Editing a nanobody against a Ferrimicrobium NUDIX protein

The target is a NUDIX domain-containing protein from Ferrimicrobium: MPGIVATSSRPETLQMAVSAIVIWRNQLLLVRRSPPIPEQWAPPGGKVNPGEHLLMALRRETREEIGVALNPVRFVAELELHMRAKRYVLVAFLCDIMLEPERLNAATDALETRWLSLENARRLPLAPGVHDVLDRLTLR

The starting nanobody, numbered sequentially along its chain: QVQLVESGGGLVQVGGSLRLSCVVSGSISNNYLIGWYRQAPGKRREMVADITPLGYTIYAGSVKGRFTISRDNAKKTSYLQMNNVKPEDTGVYYCRLLDDGDYWGQGTQVTVSS

Predicted starting complex, target first:
């Protein structure tokens, strides 16, 4: 960048994100991300707002995306991801669900939801970090 | 069969400092979210601070800049350093750990006097 020499800016910003792992009868809930990044699937979740604690972000994102605020029952993973000059910290939780899958519906923030076995979920184009989360979740 | 034991509570003057500790015992890895909550008389329990295994912290706006959460994974202990305390910081402080299940300590009383 011509003209900018010793001026310091934050070369990388930290963005926390949460992910809700929802499993029902051995099937994982995935949500297709909205444009501009089409055809990426991820568990419900999203960015943590400034000043917002992780569990409130988890409840807010699940309410927005699947219509139900979820509570975590297990800490699954913490991953550092680096994308486009941003550093993301993704924190994934296993969450309880009290509703049958067909009663869950995408809210205005999600395009599509699907319930898939872990094997089939891995065959979808998954958002960054999701493969690693599933590897750490995969239980015997 | 995770147990949390808080300590370090007590009486502190406005503007003073206090350090709370939470010792985690039981069969557990370091892969957990741990944090501090507080409850003043007649109020709902509120989050004060959280810290992740890799050390990333989140604070309630009311304590940011004054309180510092930390964790020592080798000692399985979380600390809450409370500086420049205010009367509204009075309450019972609880350690909360999320791993496979939710675990809470018994609480330790913090009383801020003028």
């Amino acid at each position: 960048m011509p003209g900018i020499v010793a001026t310091s800016s934050r070369p990388e910003t930290l963005q926390m994100a949460v992910s809700a792992i929802v499993i029902w009868r051995n099937q994982l809930l995935l949500v297709r991300r909205s444009p501009p990044i089409p055809e990426q699937w991820a568990p419900p979740g999203g960015k943590v707002n400034p000043g917002e604690h992780l569990l409130m972000a988890l409840r807010r994102e699940t309410r927005e995306e699947i219509g139900v605020a979820l509570n975590p029952v297990r800490f699954v993973a913490e991953l550092e991801l680096h994308m486009r000059a941003k550093r993301y910290v993704l924190v994934a939780f296993l969450c309880d669900i009290m509703l049958e899958p067909e009663r869950l519906n995408a809210a205005t923030d999600a395009l599509e939801t699907r319930w898939l076995s872990l094997e089939n979920a891995r065959r979808l184009p998954l958002a960054p970090g999701v493969h690693d989360v599933l590897d750490r979740l995969t239980l015997r | 069969q995770v147990q949390l034991v808080e300590s370090g509570g007590g009486l502190v003057q406005v503007g003073g400092s206090l350090r709370l500790s939470c010792v985690v015992s039981g069969s557990i890895s370091n892969n957990y979210l741990i944090g501090w909550y507080r409850q003043a008389p007649g109020k709902r329990r509120e989050m004060v601070a959280d810290i992740t295994p890799l050390g990333y912290t989140i604070y309630a706006g009311s304590v940011k800049g004054r309180f510092t959460i930390s964790r020592d994974n080798a000692k399985k202990t979380s600390y809450l350093q409370m500086n420049n305390v205010k009367p509204e910081d009075t309450g019972v402080y609880y350690c909360r750990l999320l791993d496979d299940g939710d675990y809470w300590g018994q609480g330790t009383q913090v009383t801020v006097s003028s």

All structures and effects on binding here are computed predictions, untested by experiment.

1. What happens if the nanobody's CDR2 takes Pro53 to Ala and Leu54 to Arg? Result: predicted affinity falls sharply, and the model finds no reliable binding position. Originally, Pro53 rests on target Phe75, while Leu54 lies against target Glu78 and Glu80 and hydrogen-bonds to Glu78 through its backbone. Arginine might seem suited to those acids, but this pairing shows no benefit.

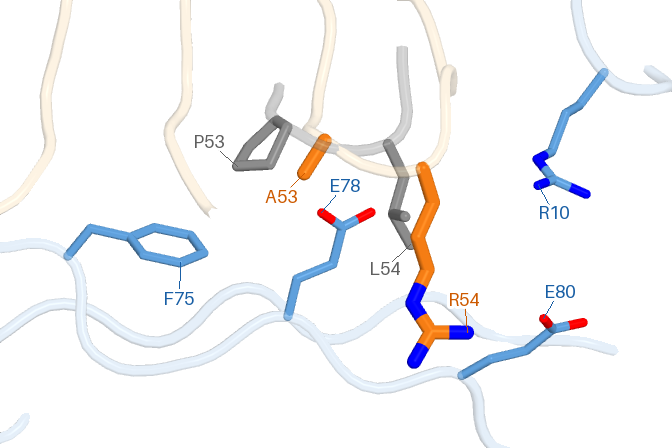
Leu54 to Arg and Pro53 to Ala near target Phe75, Glu78 and Glu80, with old side chains gray, new ones orange and target residues blue. Dashes in these pictures mark polar contacts in a single prediction; the text goes by what most predictions agree on, which may be fewer bonds.

2. What about Pro53 to Val and Leu54 to His, with Asp100 to Gln in CDR3? Result: another steep fall in predicted affinity, with no dependable pose. Valine stays nonpolar but lacks proline's ring, which may shape the loop. The variant also replaces the aspartate lying against target Arg74, so the blame cannot be assigned.

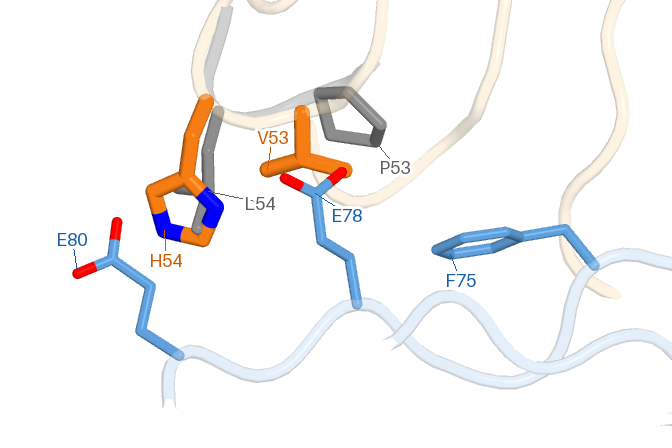
Leu54 to His and Pro53 to Val beside target Phe75, Glu78 and Glu80.

3. How do Thr52 to Arg, Leu54 to Ile and Arg96 to Ser fare? Result: predicted affinity drops heavily, and the docking becomes uncertain. CDR2's Thr52 normally hydrogen-bonds to target Glu78, and a long arginine may not fit there. Arg96, in CDR3, only grazes target Leu55 beforehand.

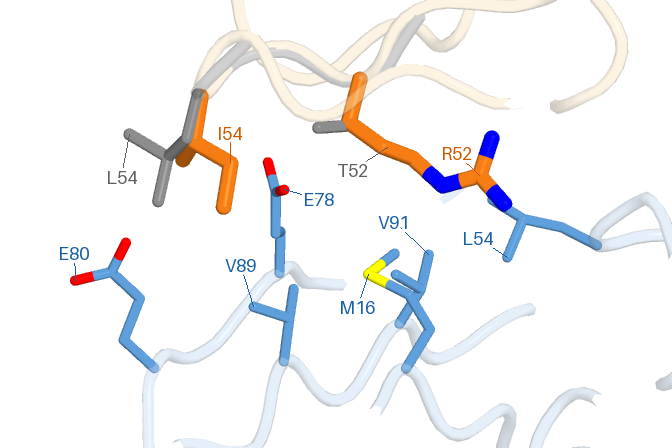
Thr52 to Arg and Leu54 to Ile, overlaid on the earlier pose near target Met16, Glu78 and Glu80.

4. What comes of Asn31 to His and Leu33 to Phe in CDR1, plus Leu98 to Phe in CDR3? Result: predicted affinity falls. His31 largely loses asparagine's contact with target Phe75. Phe33 keeps the same target partners, Leu54, Phe75 and Phe93, while Phe98 trades target Val73 for Leu55. Two new rings may crowd this hydrophobic patch.

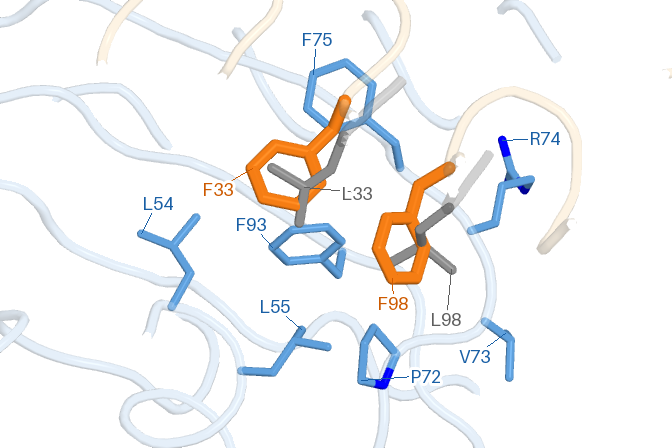
Leu98 to Phe and Leu33 to Phe among target Leu54, Leu55, Phe75 and Phe93.

5. Where do Ile58 to Val in CDR2, Leu98 to Ile and Asp99 to Ala lead? Result: predicted affinity rises, and this variant becomes the working design. Val58 still meets target His53 and Leu54. Ile98 keeps target Pro72 and Phe93, exchanging Val73 for Leu55 and Arg74. Ala99 preserves the backbone hydrogen bond to target Phe75. Better packing or shedding a charge could explain the gain, but no edit is isolated.

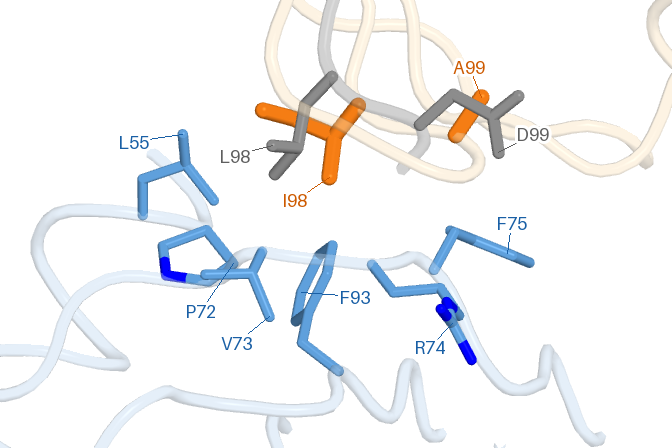
Leu98 to Ile and Asp99 to Ala near target Leu55, Pro72, Arg74, Phe75 and Phe93.

6. What follows from Asp50 to Phe in CDR2 and Ile98 to Tyr? Result: predicted affinity plunges, leaving no trustworthy pose. Asp50 only brushes target His53 and Leu54, whereas Ile98 nestles among target Leu55, Pro72, Arg74 and Phe93. Either site may lack room for a ring.

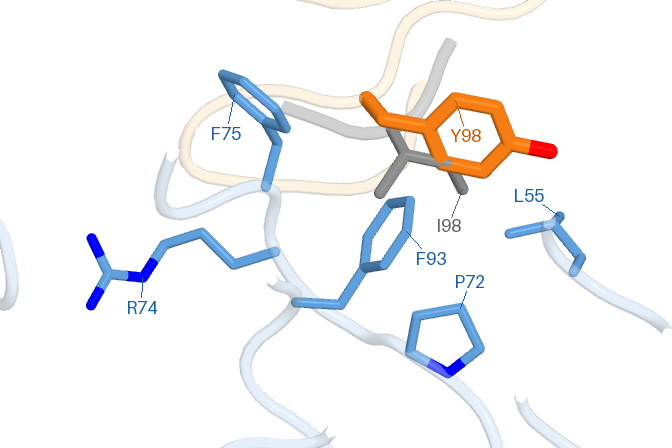
Ile98 to Tyr with target Leu55, Pro72, Arg74 and Phe93.

7. How about Pro53 to Arg with Asp100 to Ala? Result: a large fall in predicted affinity. Arg53 gains a backbone hydrogen bond to target Glu78 but sits near target Arg136, where like charges probably repel. Both position 53 and the nanobody's Leu33 lose their packing on target Phe75. Position 100 stays marginal, making the arginine the likelier cause.

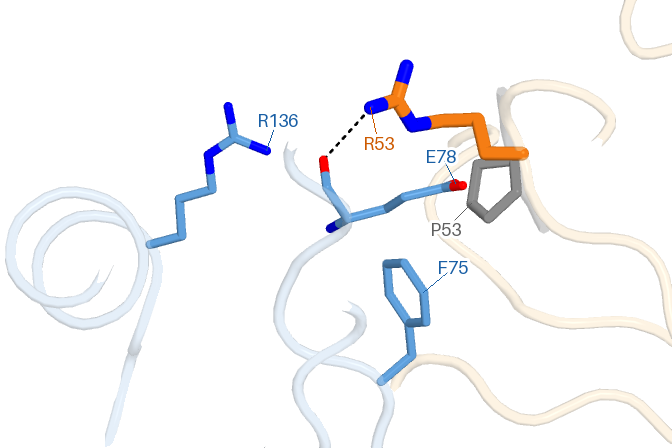
Pro53 to Arg with target Phe75, Glu78 and Arg136.

8. What do Asn31 to Phe and Asp50 to Val do? Result: predicted affinity falls. Phe31 reaches beyond target Phe75 to Val76 and Ala77, Val50 settles on target Leu54, and the nanobody's Leu54 and Tyr56 pick up target Arg10. However, Ile98 loses target Phe93, a central hydrophobic contact that may be worth more than these additions.

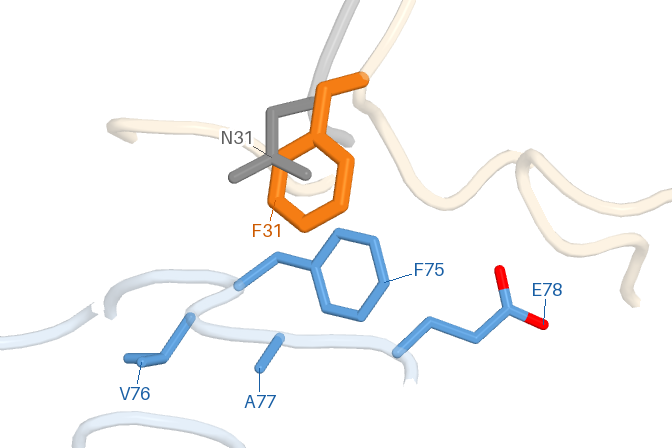
Asn31 to Phe alongside target Phe75, Val76 and Ala77.

9. What is the effect of Asn30 to Gly in CDR1 and Ala99 to Ser? Result: predicted affinity stays about level, and the working design is kept. Position 30 has no lasting target contact in either form. Ser99 makes the same bond to target Phe75 as alanine, which makes sense for a bond between backbones.

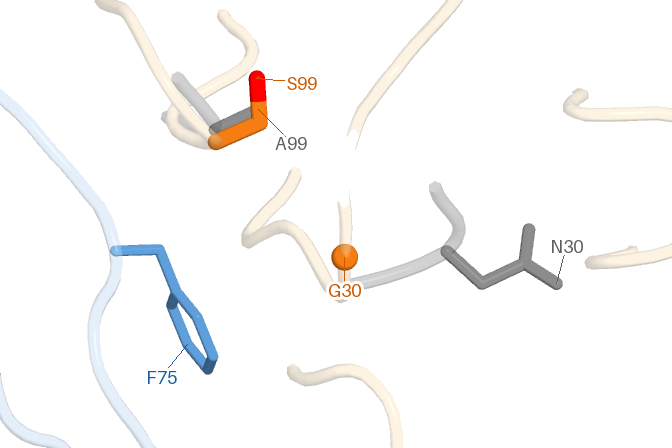
Ala99 to Ser and Asn30 to Gly, shown with target Phe75.

10. What if Leu33 to Val joins Asp50 to Gly and Asp100 to Glu? Result: predicted affinity falls a long way. The shorter Val33 keeps target Phe75 and Phe93 but no longer reaches target Leu54 or Leu55. Gly50 also loses a faint touch on target Leu54, so the pair may leave a hollow. The nanobody's own Leu54 slips off target Glu80, while Glu100 remains peripheral.

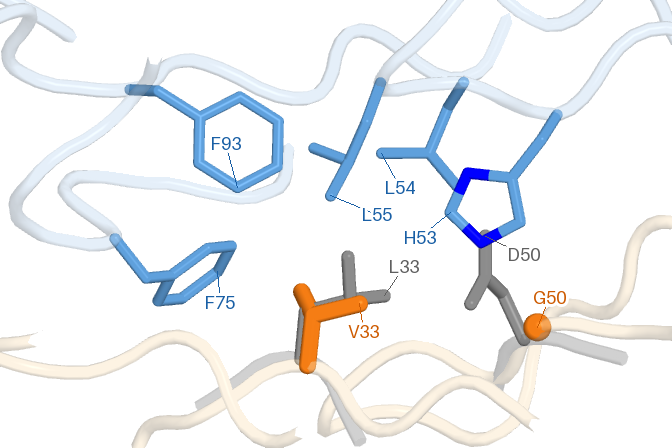
Leu33 to Val and Asp50 to Gly near target His53, Leu54, Leu55, Phe75 and Phe93.

11. How does the nanobody respond to Asn31 to Phe, Thr52 to His and, in CDR2, Gly55 to His? Result: predicted affinity sinks steeply, with no convincing placement. Phe31 still allowed docking in variant 8, which points toward the histidines. One replaces the threonine bonded to target Glu78, and the other replaces a glycine that has no stable contact but may help the loop turn.

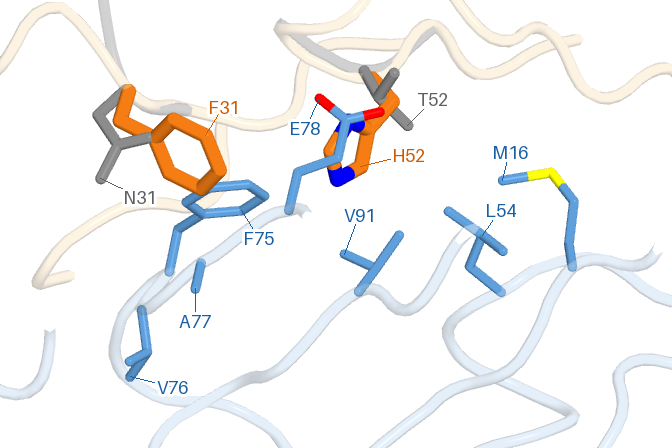
Asn31 to Phe and Thr52 to His, overlaid on the earlier pose near target Phe75, Ala77 and Glu78.

12. What do Leu33 to Asp, Leu54 to Val and Asp100 to Glu bring? Result: the fall in predicted affinity is large, and the pose is unresolved. Asp33 would put a charge against target Leu54, Leu55, Phe75 and Phe93, probably at a high cost in lost hydration. Val54 also shortens the side chain that lay along target Glu78 and Glu80.

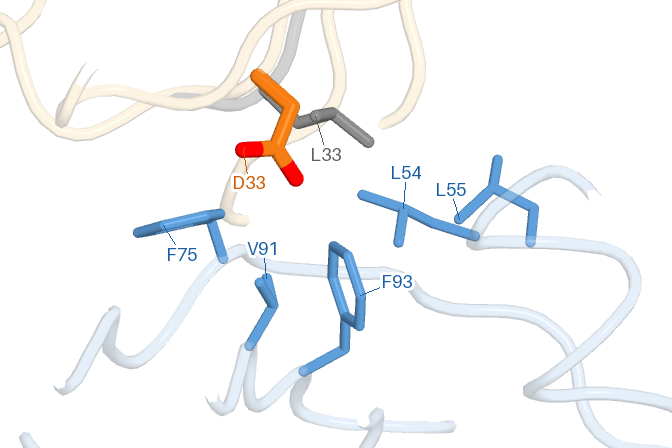
Leu33 to Asp, overlaid on the earlier pose among target Leu54, Leu55, Phe75 and Phe93.

13. What about Thr52 to Ile with Gly55 to Lys? Result: predicted affinity declines. Without threonine's hydroxyl, Ile52 loses the hydrogen bond to target Glu78 and only skims its surroundings, including target Met16, Val89 and Val91. Lys55 finds no regular partner. The nanobody's Pro53 now touches Glu78, apparently too little to compensate.

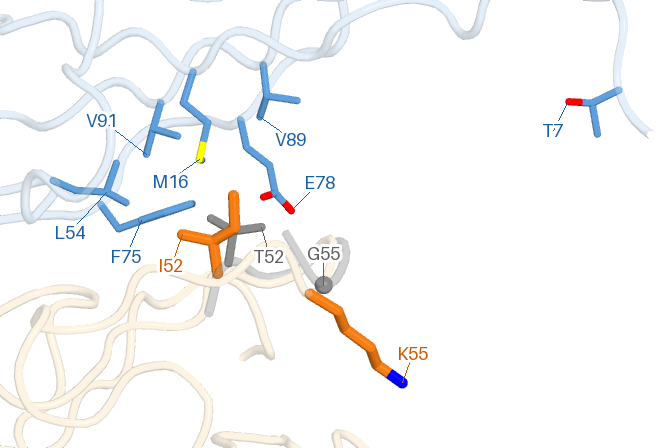
Thr52 to Ile and Gly55 to Lys with target Met16, Glu78, Val89 and Val91.

14. How do Asp50 to Ser, Pro53 to Ala and Tyr56 to Arg, all in CDR2, turn out? Result: predicted affinity falls sharply. Tyr56 covers target Leu14, Met16 and Val89 and hydrogen-bonds to Glu80. Arg56 forms a salt bridge with Glu80, but loses Val89 and approaches the like charge of target Arg87. Ala53 swaps target Phe75 for a backbone bond to Glu78, and Ser50 drifts out of contact. Leu33 also loses target Leu54 and Phe75, suggesting a broader loosening.

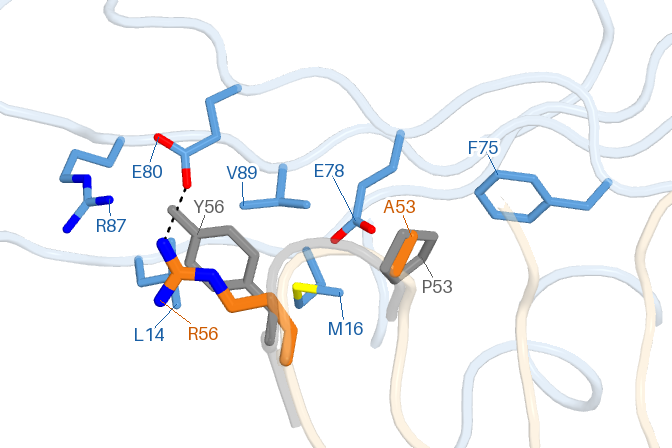
Tyr56 to Arg and Pro53 to Ala near target Phe75, Glu78, Glu80, Arg87 and Val89.

15. What happens with Leu33 to Gln, Asp50 to Asn and Ile98 to Thr? Result: predicted affinity tumbles, and no clear pose emerges. Leu33 and Ile98 both cover target Leu55 and Phe93, a greasy surface that probably offers polar replacements little to bond with.

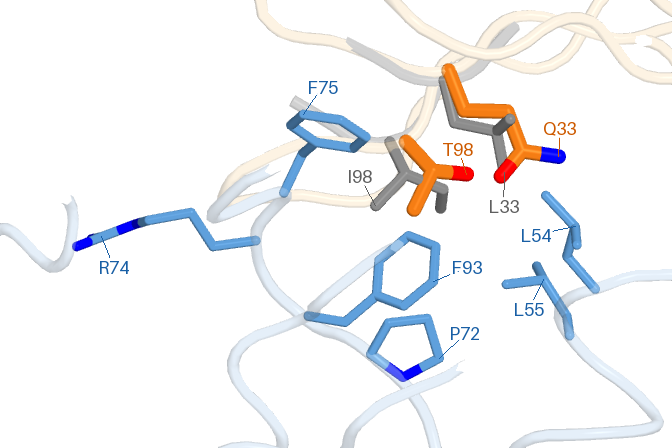
Leu33 to Gln and Ile98 to Thr, overlaid on the earlier pose near target Leu55, Phe75 and Phe93.

16. Where do Thr52 to Leu, Arg96 to Pro and Gly101 to Pro leave the design? Result: far lower in predicted affinity, without a settled pose. Leucine cannot supply threonine's hydrogen bond to target Glu78. Arg96 and Gly101 only graze target Leu55 and Val73, respectively, but two prolines could distort CDR3.

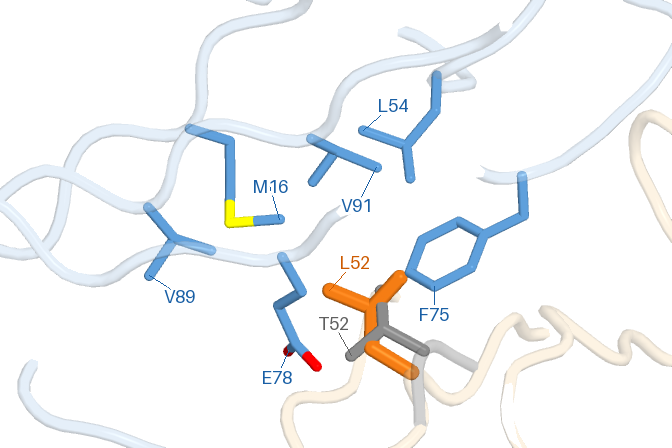
Thr52 to Leu with target Met16, Glu78, Val89 and Val91.

17. What is the outcome of Asn31 to Pro, Asp50 to Gly and Leu54 to His? Result: predicted affinity falls steeply, and the binding position is uncertain. The edits replace residues touching target Phe75, Glu78 and Glu80, and adding proline and glycine may reshape both loops. No single cause can be picked out.

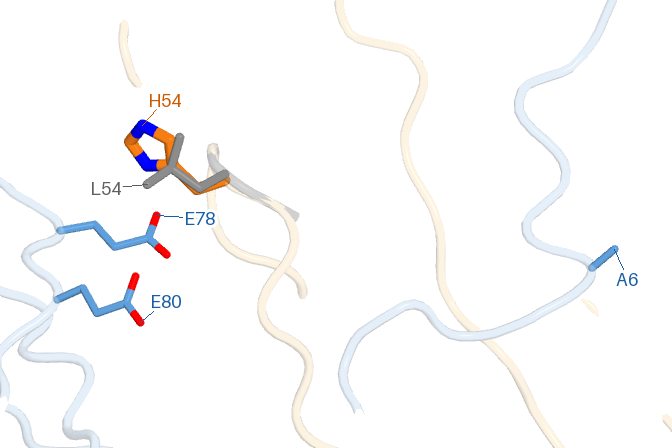
Leu54 to His near target Glu78 and Glu80.

18. What do Leu33 to Tyr and Val58 to Phe produce? Result: predicted affinity rises, making this the working design. Tyr33 retains target Leu54, Leu55, Phe75 and Phe93, while Phe58 adds target Met16 to His53 and Leu54. Tyr56 loses its packing on target Glu80 but keeps the hydrogen bond, and Ile98 leaves target Leu55. The rings may cover the nonpolar surface more fully, though neither is tested alone.

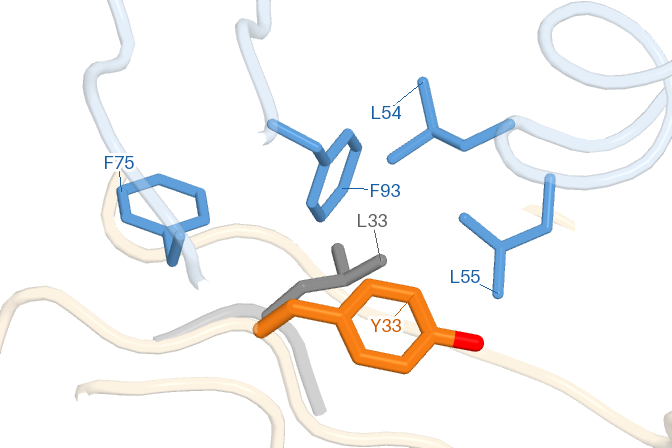
Leu33 to Tyr among target Leu54, Leu55, Phe75 and Phe93.

Variant 18 is the best overall, with a confidently modelled interface and predicted affinity far above the start. It carries Leu33 to Tyr, Ile58 to Phe, Leu98 to Ile and Asp99 to Ala: QVQLVESGGGLVQVGGSLRLSCVVSGSISNNYYIGWYRQAPGKRREMVADITPLGYTFYAGSVKGRFTISRDNAKKTSYLQMNNVKPEDTGVYYCRLIADGDYWGQGTQVTVSS

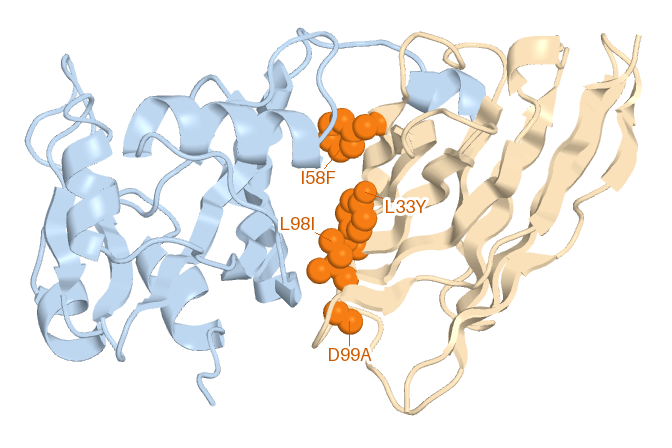
The final complex, with the target pale blue, the nanobody pale orange and side chains that differ from the start as orange spheres.

So what does this target want? The predictions favor covering its hydrophobic patch of Leu54, Leu55, Phe75 and Phe93 with a large, uncharged side chain at nanobody position 33 and a branched, nonpolar one at 98. Tyr33 and Ile98 do this, with Phe58 extending the coverage to target Met16. Variants with small or strongly polar residues at 33, or with rings or threonine at 98, all fare worse.

In CDR2, the predictions favor keeping Thr52 for its bond to target Glu78, Pro53 against target Phe75, Leu54 along Glu78 and Glu80, and Tyr56 for both nonpolar packing and a bond to Glu80. CDR3 adds backbone bonds from Ala99 to target Phe75 and Asp102 to target Val73, and serine serves about as well at 99.

The predictions disfavor arginines in CDR2, despite the nearby acids, since target Arg87 and Arg136 are also close. Every variant altering the nanobody's Asn31 or Asp50 loses ground too. Because edits always come in groups, these preferences are inferences from patterns across variants.